# Reading a minibinder interface on methylmalonyl-CoA epimerase

The target, methylmalonyl-CoA epimerase: MTFGPITLDHIGVAAPLLDTAAPFWTLLGLVQGDHDERVEDQGVVTRFFATNDQGTRPPARIELLEPTGPDTPIGRFLERRGPGVQQVCFRVGDLDGLIRHLMENGVRMIDETPRQGAGGMRIAFVHPKSTGGVLVELASPGHGA

The starting minibinder, 63 residues long: SRRERMLRSMRYNLAAFILQAYQDGKEYSEEEFKEYIFDYRKKRGYSEEEIEEVFEEYKRLLR

The predicted pose of the binder on its target:
């Protein structure tokens, strides 16, 4: 792979209530994060559950997504689709190179160049028409983050 | 910064909105997305000018 490693960063799962959804993931053996994060501008409260395989750093995670209200992205997702996987995020070594490669091979991008994301990450979303209907986020660490 | 937070969050909001349109078998509507994010961003104290500036940056991504 000429674009560096590609690893699973997280899977975003929409749920009406974090506390109702969380027990399965802890019973499965994932490690629940220390506290929930409220992201008002995204209209969501998130809770992470980390896989406990120490081979990949940071480990892949489940991200539970509770809406802060019905007129939020996750609120609308729940209304139309019910609880379920909302997105999948991969970490990428060479994000700029991968985007060019995908586009050269006919993949439709939502973001044709990397943009600033959460936690100092550079991100780009792939259009679900090119992924078989899955919202895919690609992320890499940003310089100076 | 306040603008940087709004820009970062708008990318996630846009992606979710595009997913919803795709799942509904609908064409993306810029007017509907703009209405969607302006309403709740104004409730959080962002000015229309701040929201419009960030929205114009995203127009290049909606082709």
């Amino acid at each position: 792979m000429t674009f560096g490693p590609i690893t699973l960063d997280h899977i975003g799962v929409a749920a009406p209530l974090l506390d109702t959804a969380a027990p399965f993931w802890t019973l499965l053996g994932l490690v629940q994060g220390d506290h929930d994060e409220r992201v008002e501008d995204q209209g969501v409260v998130t809770r992470f559950f980390a896989t406990n395989d120490q081979g990949t750093r940071p480990p892949a995670r489940i991200e539970l997504l509770e809406p802060t209200g019905p007129d939020t992205p996750i609120g609308r997702f729940l209304e139309r689709r019910g609880p379920g996987v909302q997105q999948v995020c991969f970490r990428v070594g060479d994000l700029d190179g991968l985007i060019r490669h995908l586009m050269e091979n006919g993949v439709r991008m939502i973001d044709e160049t990397p943009r600033q994301g959460a936690g100092g990450m550079r991100i780009a979303f792939v259009h679900p028409k090119s992924t078989g209907g899955v919202l895919v986020e690609l992320a890499s660490p940003g310089h100076g983050a | 910064s306040r603008r940087e937070r709004m820009l970062r969050s708008m990318r996630y909001n846009l992606a979710a909105f595009i997913l919803q349109a795709y799942q509904d078998g609908k064409e993306y509507s810029e007017e509907e997305f703009k209405e969607y994010i302006f309403d709740y961003r104004k409730k959080r104290g962002y000015s229309e000018e701040e929201i419009e500036e960030v929205f114009e940056e995203y127009k290049r991504l909606l082709r």

The site has a hydrophobic middle, formed by target I110, I123, F125 and L135 and bordered by P73, F77 and P128. Around it lie an acidic edge (target E40 and D41), a basic edge (target R76, R80 and R81) and a mixed flank (target D111 and R115). The binder lays helix 1 across the middle, while helix 2 reaches the acidic edge and target P73 and R76.

Nothing here is measured in a lab: structures are predicted, and each outcome is judged by a computed score for the interface.

## Helix 1 and the hydrophobic middle

With the starting design as the baseline, the first variant combines Y12L, D24N and R44P, and scores below it. In the baseline, Y12 on helix 1 lies against target Q42, I123 and F125 and hydrogen-bonds to E137 and the A118 backbone. Binder D24 forms a salt bridge with target R80, as binder R44 does with target E40 and D41. The replacements remove the ring and both charges, and proline may distort helix 2. No reliable pose emerges to show which matters most.

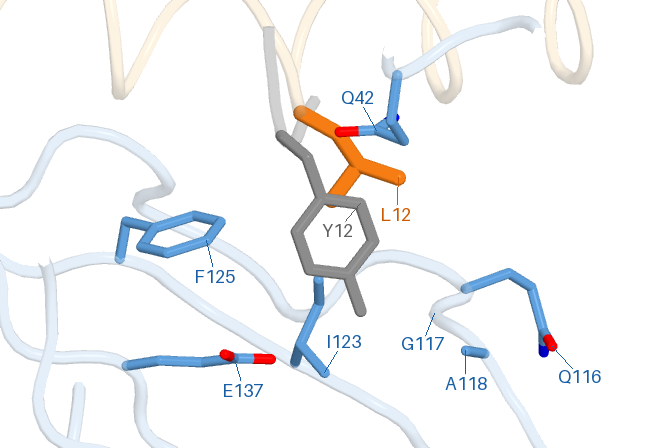
Y12L beside target Q42, I123, F125 and E137, with the old side chain gray, the new one orange and target residues blue. Here and below, any dashes link polar atoms that lie close in one sampled model; the text goes by what most predictions agree on, which may be fewer bonds.

R11K, Y22E and Q23Y, all on helix 1, together score far below the baseline. Binder R11 ordinarily pairs with target D111, Y22 covers target P128, K129 and G133, and Q23 rests on target R81. Glutamate seems a poor substitute for a ring lying over proline and glycine, but the variant cannot be placed with confidence, and any of its replacements may contribute.

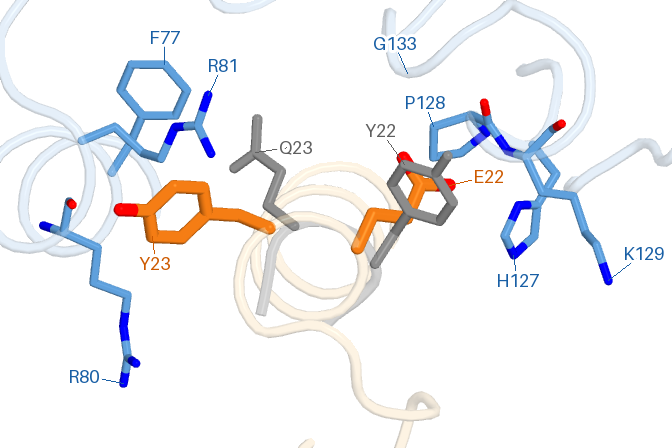
Q23Y and Y22E near target R81, P128, K129 and G133, with the variant laid onto the earlier design's pose.

The combination of L14P, L19A and Q23Y is also far inferior by the score. Binder L14 makes no lasting contact, but proline there could break helix 1. Alanine at 19 would give up most of the surface that leucine presents to target F77, P128 and L135. The pose is again uncertain, so these explanations remain inferences.

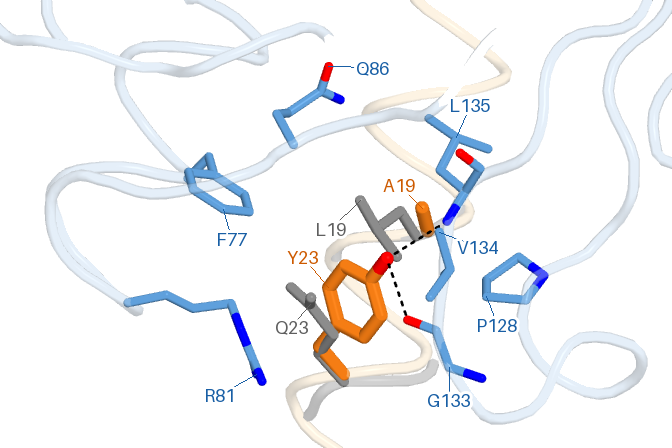
Q23Y and L19A with target F77, R81, P128 and L135.

A variant carrying Y12I, A16T and R44E scores below the baseline. Binder I12 keeps target Q42 but loses I123, F125 and the tyrosine's hydrogen bonds, while T16 sits on target P73 as alanine does. Binder E44 brings a negative charge to the acidic edge and forfeits the salt bridges there. New contacts, including a bridge from binder R8 to target D41, apparently do not compensate.

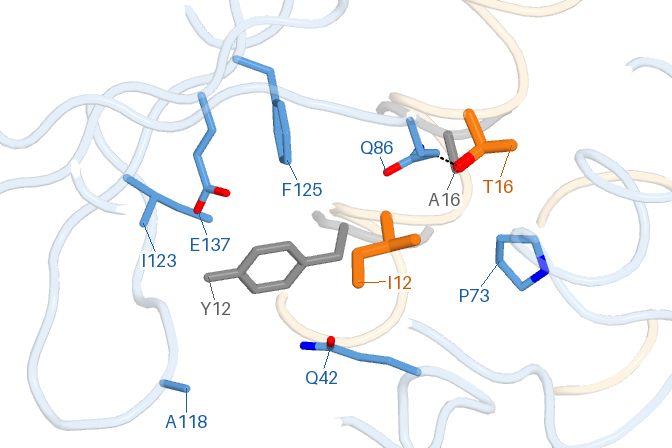
Y12I and A16T among target Q42, P73, I123 and F125.

R11F, R41L and L61E give a design inferior to the baseline by the score. Binder F11 loses the arginine's bridge to target D111 and finds no steady partner. On helix 2, L41 gives up a faint contact with target D41, and near the binder's C-terminus E61 meets target E112. The whole pose changes, which makes blame hard to assign.

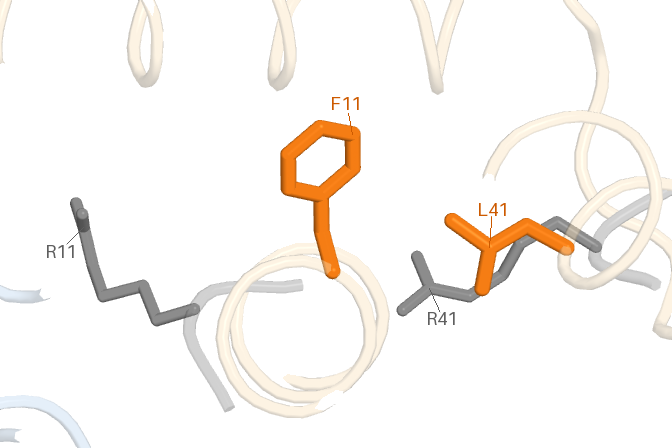
R11F and R41L, with the old binder laid onto the new pose and no target residue close enough to draw.

Y12I, A15V and I18F together score far below the baseline. The original side chains form a stripe along helix 1, with A15 against target F125 and L135, and I18 against target I110 and H127. The variant has no dependable pose. Crowding by the branched valine and loss of the ring at 12 are both plausible causes.

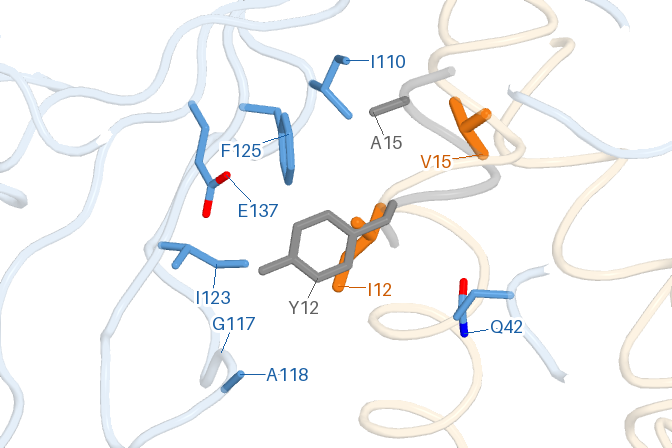
Y12I and A15V with target Q42, I110, I123 and F125.

On its own, L19F scores level with the baseline and is not kept. Phenylalanine touches the same target residues as leucine: F77, P128 and L135. Elsewhere, binder Y40 gains target T72, and binder N13 loses its hydrogen bond to the target D41 backbone. This patch appears to accept either large hydrophobic side chain.

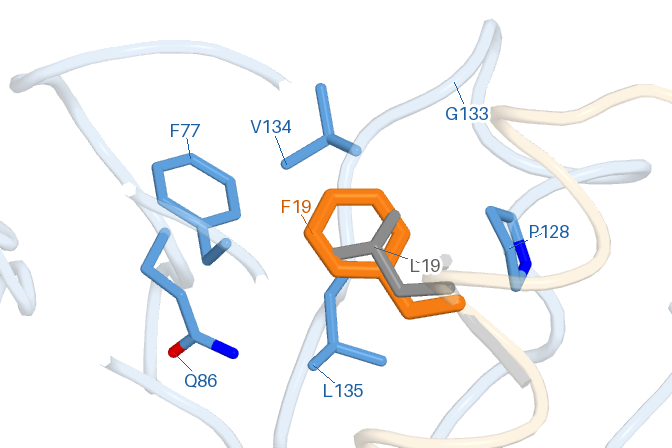
L19F against target F77, P128 and L135.

## The rim and the supporting helices

The single replacement Y36G also leaves the score about unchanged, and the starting design remains the baseline. Y36, on helix 2, leans on target P73 and R76, whereas glycine only grazes R76. Binder Q20 picks up a hydrogen bond to that arginine, which may offset the loss. A visible contact is not necessarily an essential one.

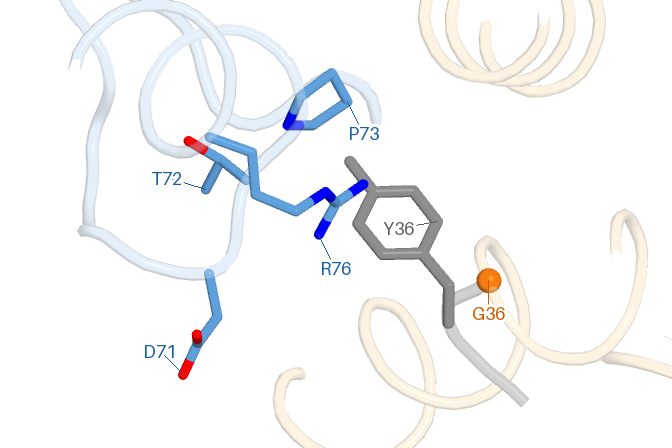
Y36G near target P73 and R76.

L61G scores above the baseline. In the binder's C-terminal loop, leucine only brushes target I110, D111 and R115. With glycine there, the backbone hydrogen-bonds to target R115, and binder S9 also gains contact with target Q42. Glycine's flexibility probably lets the tail turn its backbone toward the arginine. This variant becomes the baseline.

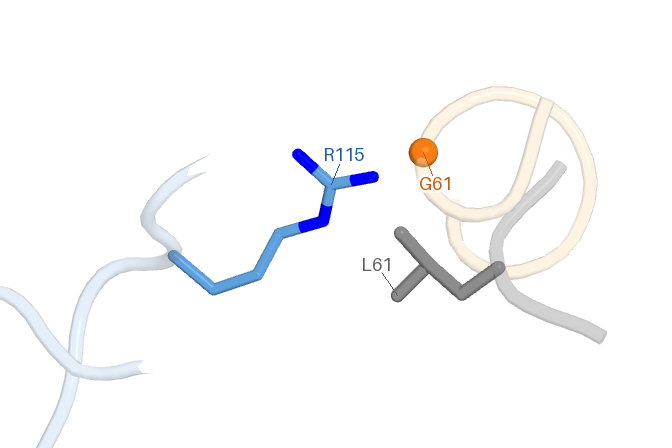
L61G beside target R115, with the old binder laid onto the new pose.

Adding A15F, Y36T and Y40N makes the design far inferior by the score. No trustworthy pose is predicted. Phenylalanine at 15 must fit where only a methyl group faces target F125 and L135, so a clash is likely. Asparagine at 40 may also be too short to replace a tyrosine that lies on target D41 and hydrogen-bonds to the target E40 backbone.

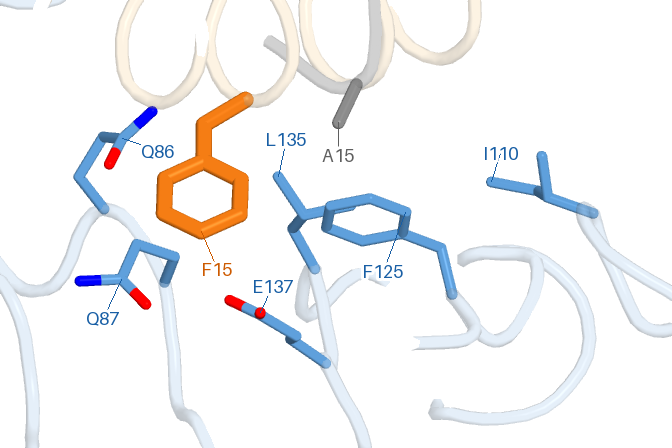
A15F among target Q86, I110, F125 and L135.

The variant with L14F, Q23L and Y58F is superior to the baseline by the score. Binder F14 settles onto target I110, which leucine hardly reaches. Binder L23 loses the glutamine's side-chain hydrogen bond to target R81, but keeps the packing and backbone hydrogen bond there and adds target F77. On helix 3, neither ring at 58 has a steady contact. Wider hydrophobic coverage by helix 1 is the likely benefit, though no replacement is isolated. All three are carried forward.

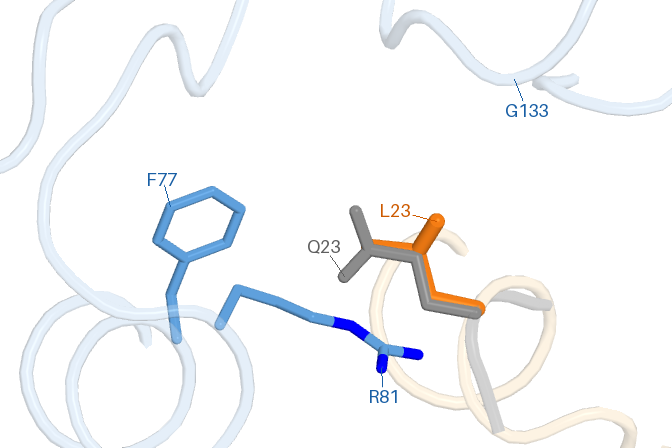
Q23L with target F77, R81 and G133.

F17R alone scores below this new baseline. The phenylalanine on helix 1 only skims target R76, and arginine puts a second positive charge beside it. Binder R11 also loses a hydrogen bond to the target Q116 backbone, and binder Y12 loses its packing against target A118. Repulsion at the basic edge is the simplest reading.

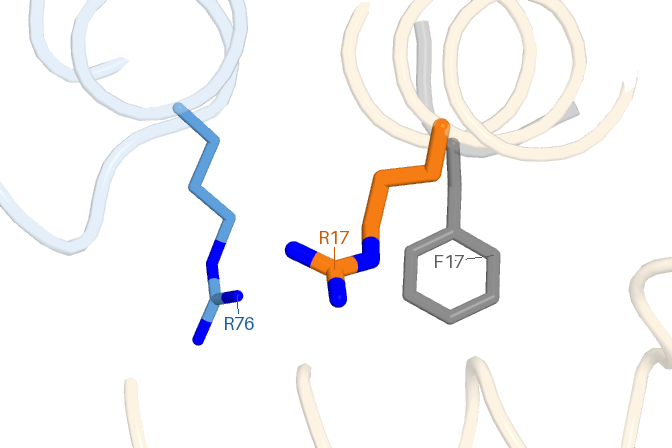
F17R next to target R76.

Together, R11H and R41L score above the baseline, and both are kept. Binder R11 sits close to the like-charged target R115. Histidine, mostly neutral, hydrogen-bonds to target D111 and fits against R115, I123 and F125. Binder L41 drops the arginine's hydrogen bond to the target D41 backbone, but binder S9 and Y40 now bond to that backbone. Binder F58 also gains target R115, while Y12 loses target G117 and A118. The contacts point to histidine as the helpful change, although it is not tested alone.

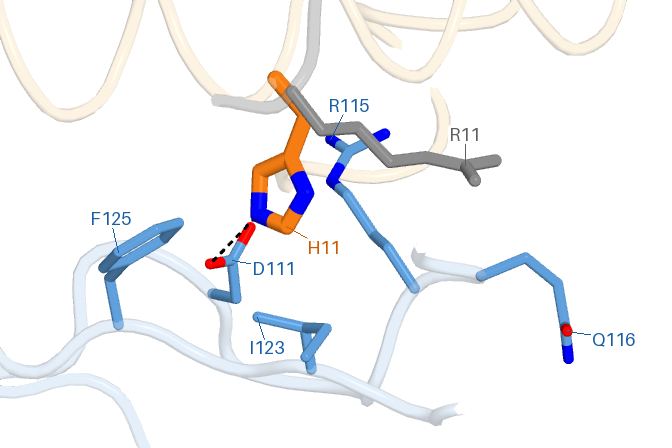
R11H among target D111, R115, I123 and F125.

## The charged edges and the surface between them

A16L, D24L and Y40A score far below the baseline as a set. Binder L16 extends beyond target P73 to Q86 and L135. Binder L24 still touches target R80 but cannot make the aspartate's salt bridges to R80 and R81. Alanine at 40 loses the tyrosine's hydrogen bonds to the backbone of target D41 and G43. Lost polar anchors may outweigh the added packing, or the larger residue at 16 may itself fit poorly.

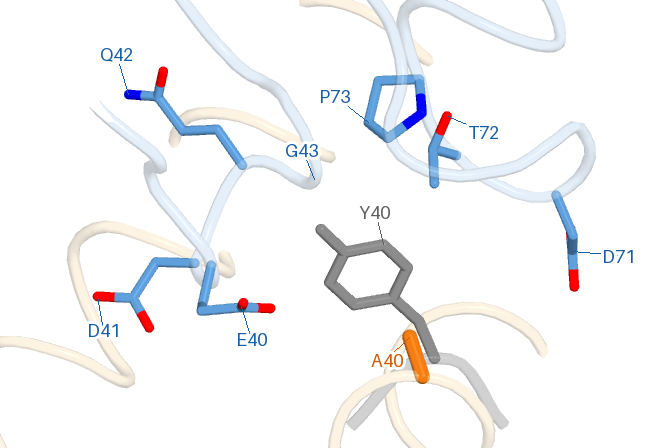
Y40A beside target D41, G43 and T72.

With Y12F, I18F and Q20E, the design is superior by the score and becomes the baseline. Binder F12 keeps target Q42 and shifts from F125 toward P73 and I74, a nonpolar surface that suits a ring without a hydroxyl. Binder F18 retains target I110 and H127. Binder E20 stays on target R80 and adds a salt bridge to R76, complementing the basic edge. The share due to each replacement is unknown.

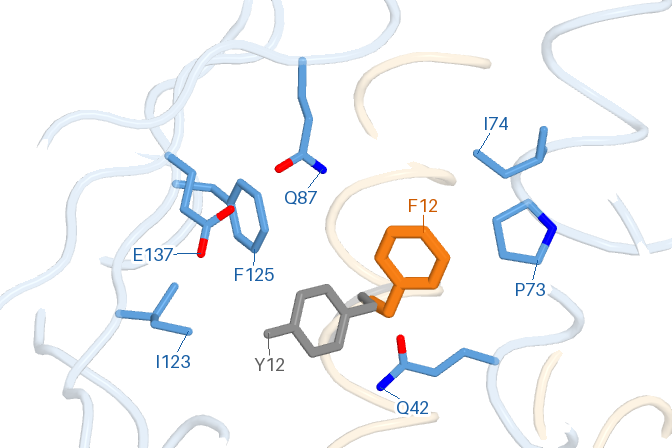
Y12F among target Q42, P73, I74 and F125.

The replacements R8T, D24Q and Y40R put the score far below the baseline. On helix 1, T8 retains only glancing contacts where arginine lies along target G117 and A118, and Q24 touches target R80 without a salt bridge. Binder R40 hydrogen-bonds to the target E40 backbone but loses the tyrosine's bonds to target D41 and G43 and its packing on P73. A positive charge near the acidic edge seems not to make up for these specific contacts.

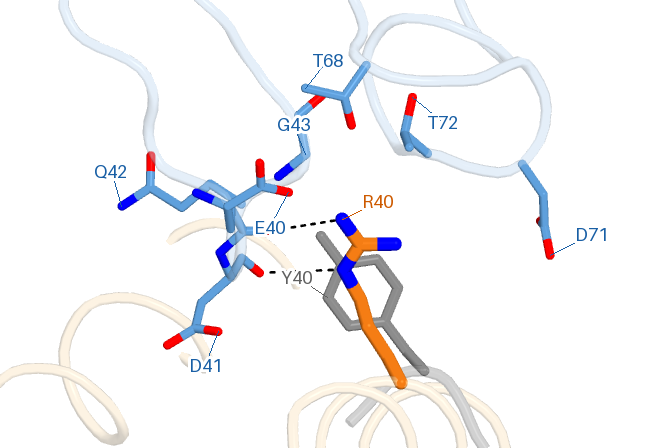
Y40R near target E40, D41, G43 and T72.

F18Y, F58V and L62Y yield a variant that scores below the baseline. Binder Y18 keeps target I110 and H127, so its contacts explain little. Binder V58 holds a backbone hydrogen bond to target R115 but no longer packs against it, and in the tail Y62 meets target E112 instead of R115 and Q116. Reduced cover over target R115 may account for the decline.

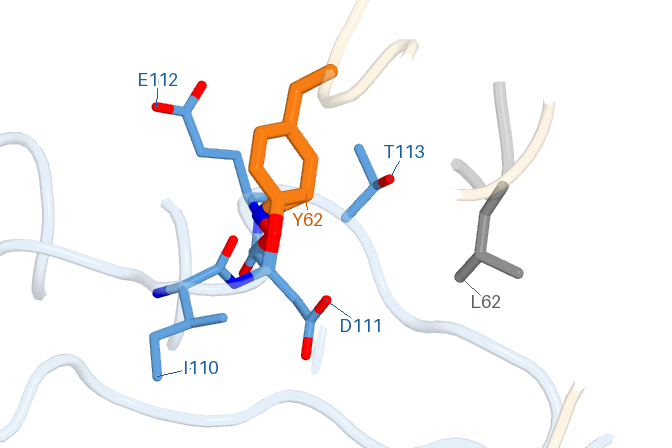
L62Y near target I110, D111 and E112, with the old binder laid onto the new pose.

A15L by itself is far inferior to the baseline by the score. Alanine nestles against target F125 and L135, whereas leucine touches I110 and F125. Along helix 1, H11 loses target I123, Y22 loses target G133 and L23 loses target R80, although E20 gains a bridge to that arginine. The larger side chain probably wedges the helix out of its seat, which also fits the variants containing A15V and A15F.

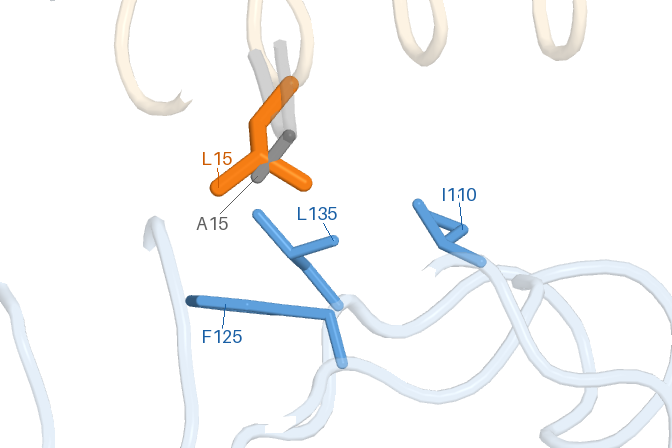
A15L against target I110, F125 and L135.

A variant combining H11I, A15I and R44Y scores far below the baseline. Its placement on the target is unresolved. Isoleucine at 11 cannot make the histidine's hydrogen bond to target D111, and tyrosine at 44 may not preserve the arginine's bond to the target E40 backbone. Given A15L, extra bulk at 15 is a strong suspect.

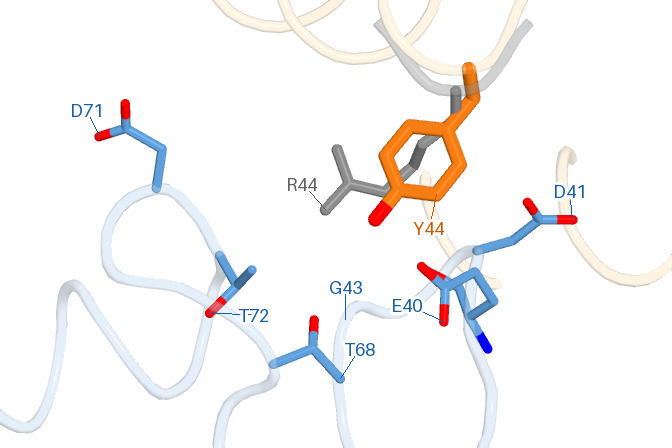
R44Y near target E40, D41 and G43, with the variant laid onto the earlier design's pose.

## The interface as a whole

The best design carries R11H, Y12F, L14F, I18F, Q20E, Q23L, R41L, Y58F and L61G. It scores far above the starting design, and its interface is predicted with confidence.

Its sequence: SRRERMLRSMHFNFAAFFLEAYLDGKEYSEEEFKEYIFDYLKKRGYSEEEIEEVFEEFKRGLR

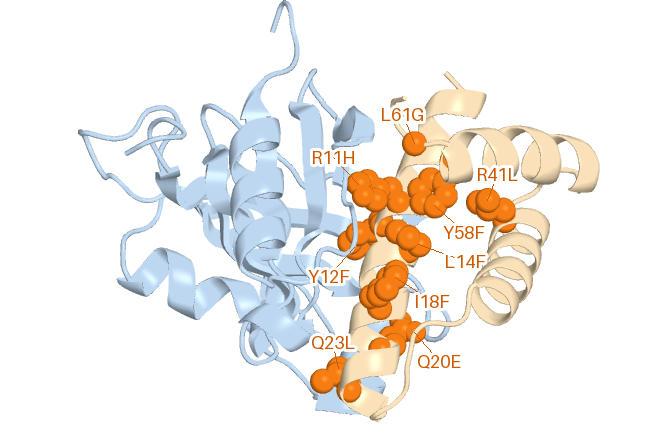
The whole final complex, with the target pale blue, the binder pale orange and side chains that differ from the start as orange spheres.

The predictions favor a closely seated helix 1 with a small residue at its center: alanine at 15, facing target F125 and L135. Alanine at 16 may serve similarly, though it is replaced only in combinations. Around this center they favor rings at binder positions 12, 14, 18 and 22 and leucine at 23, again on evidence from combined replacements. Position 19 accepts leucine or phenylalanine.

At the rim, the favored design sets acidic residues at 20 and 24 against target R76 and R80, and histidine at 11 between target D111 and R115. Binder Y40 and R44 hydrogen-bond to the backbone of the acidic edge, whereas the ring at 36 appears dispensable in the starting design. Near the C-terminus, glycine at 61 is preferred to leucine, and binder F58 and L62 cover target R115.

The predictions argue most clearly against bulk at 15 and a positive charge at 17, beside target R76. Less directly, they disfavor proline within the binding helices, aliphatic replacements at 12, and loss of the polar anchors at 24, 40 and 44.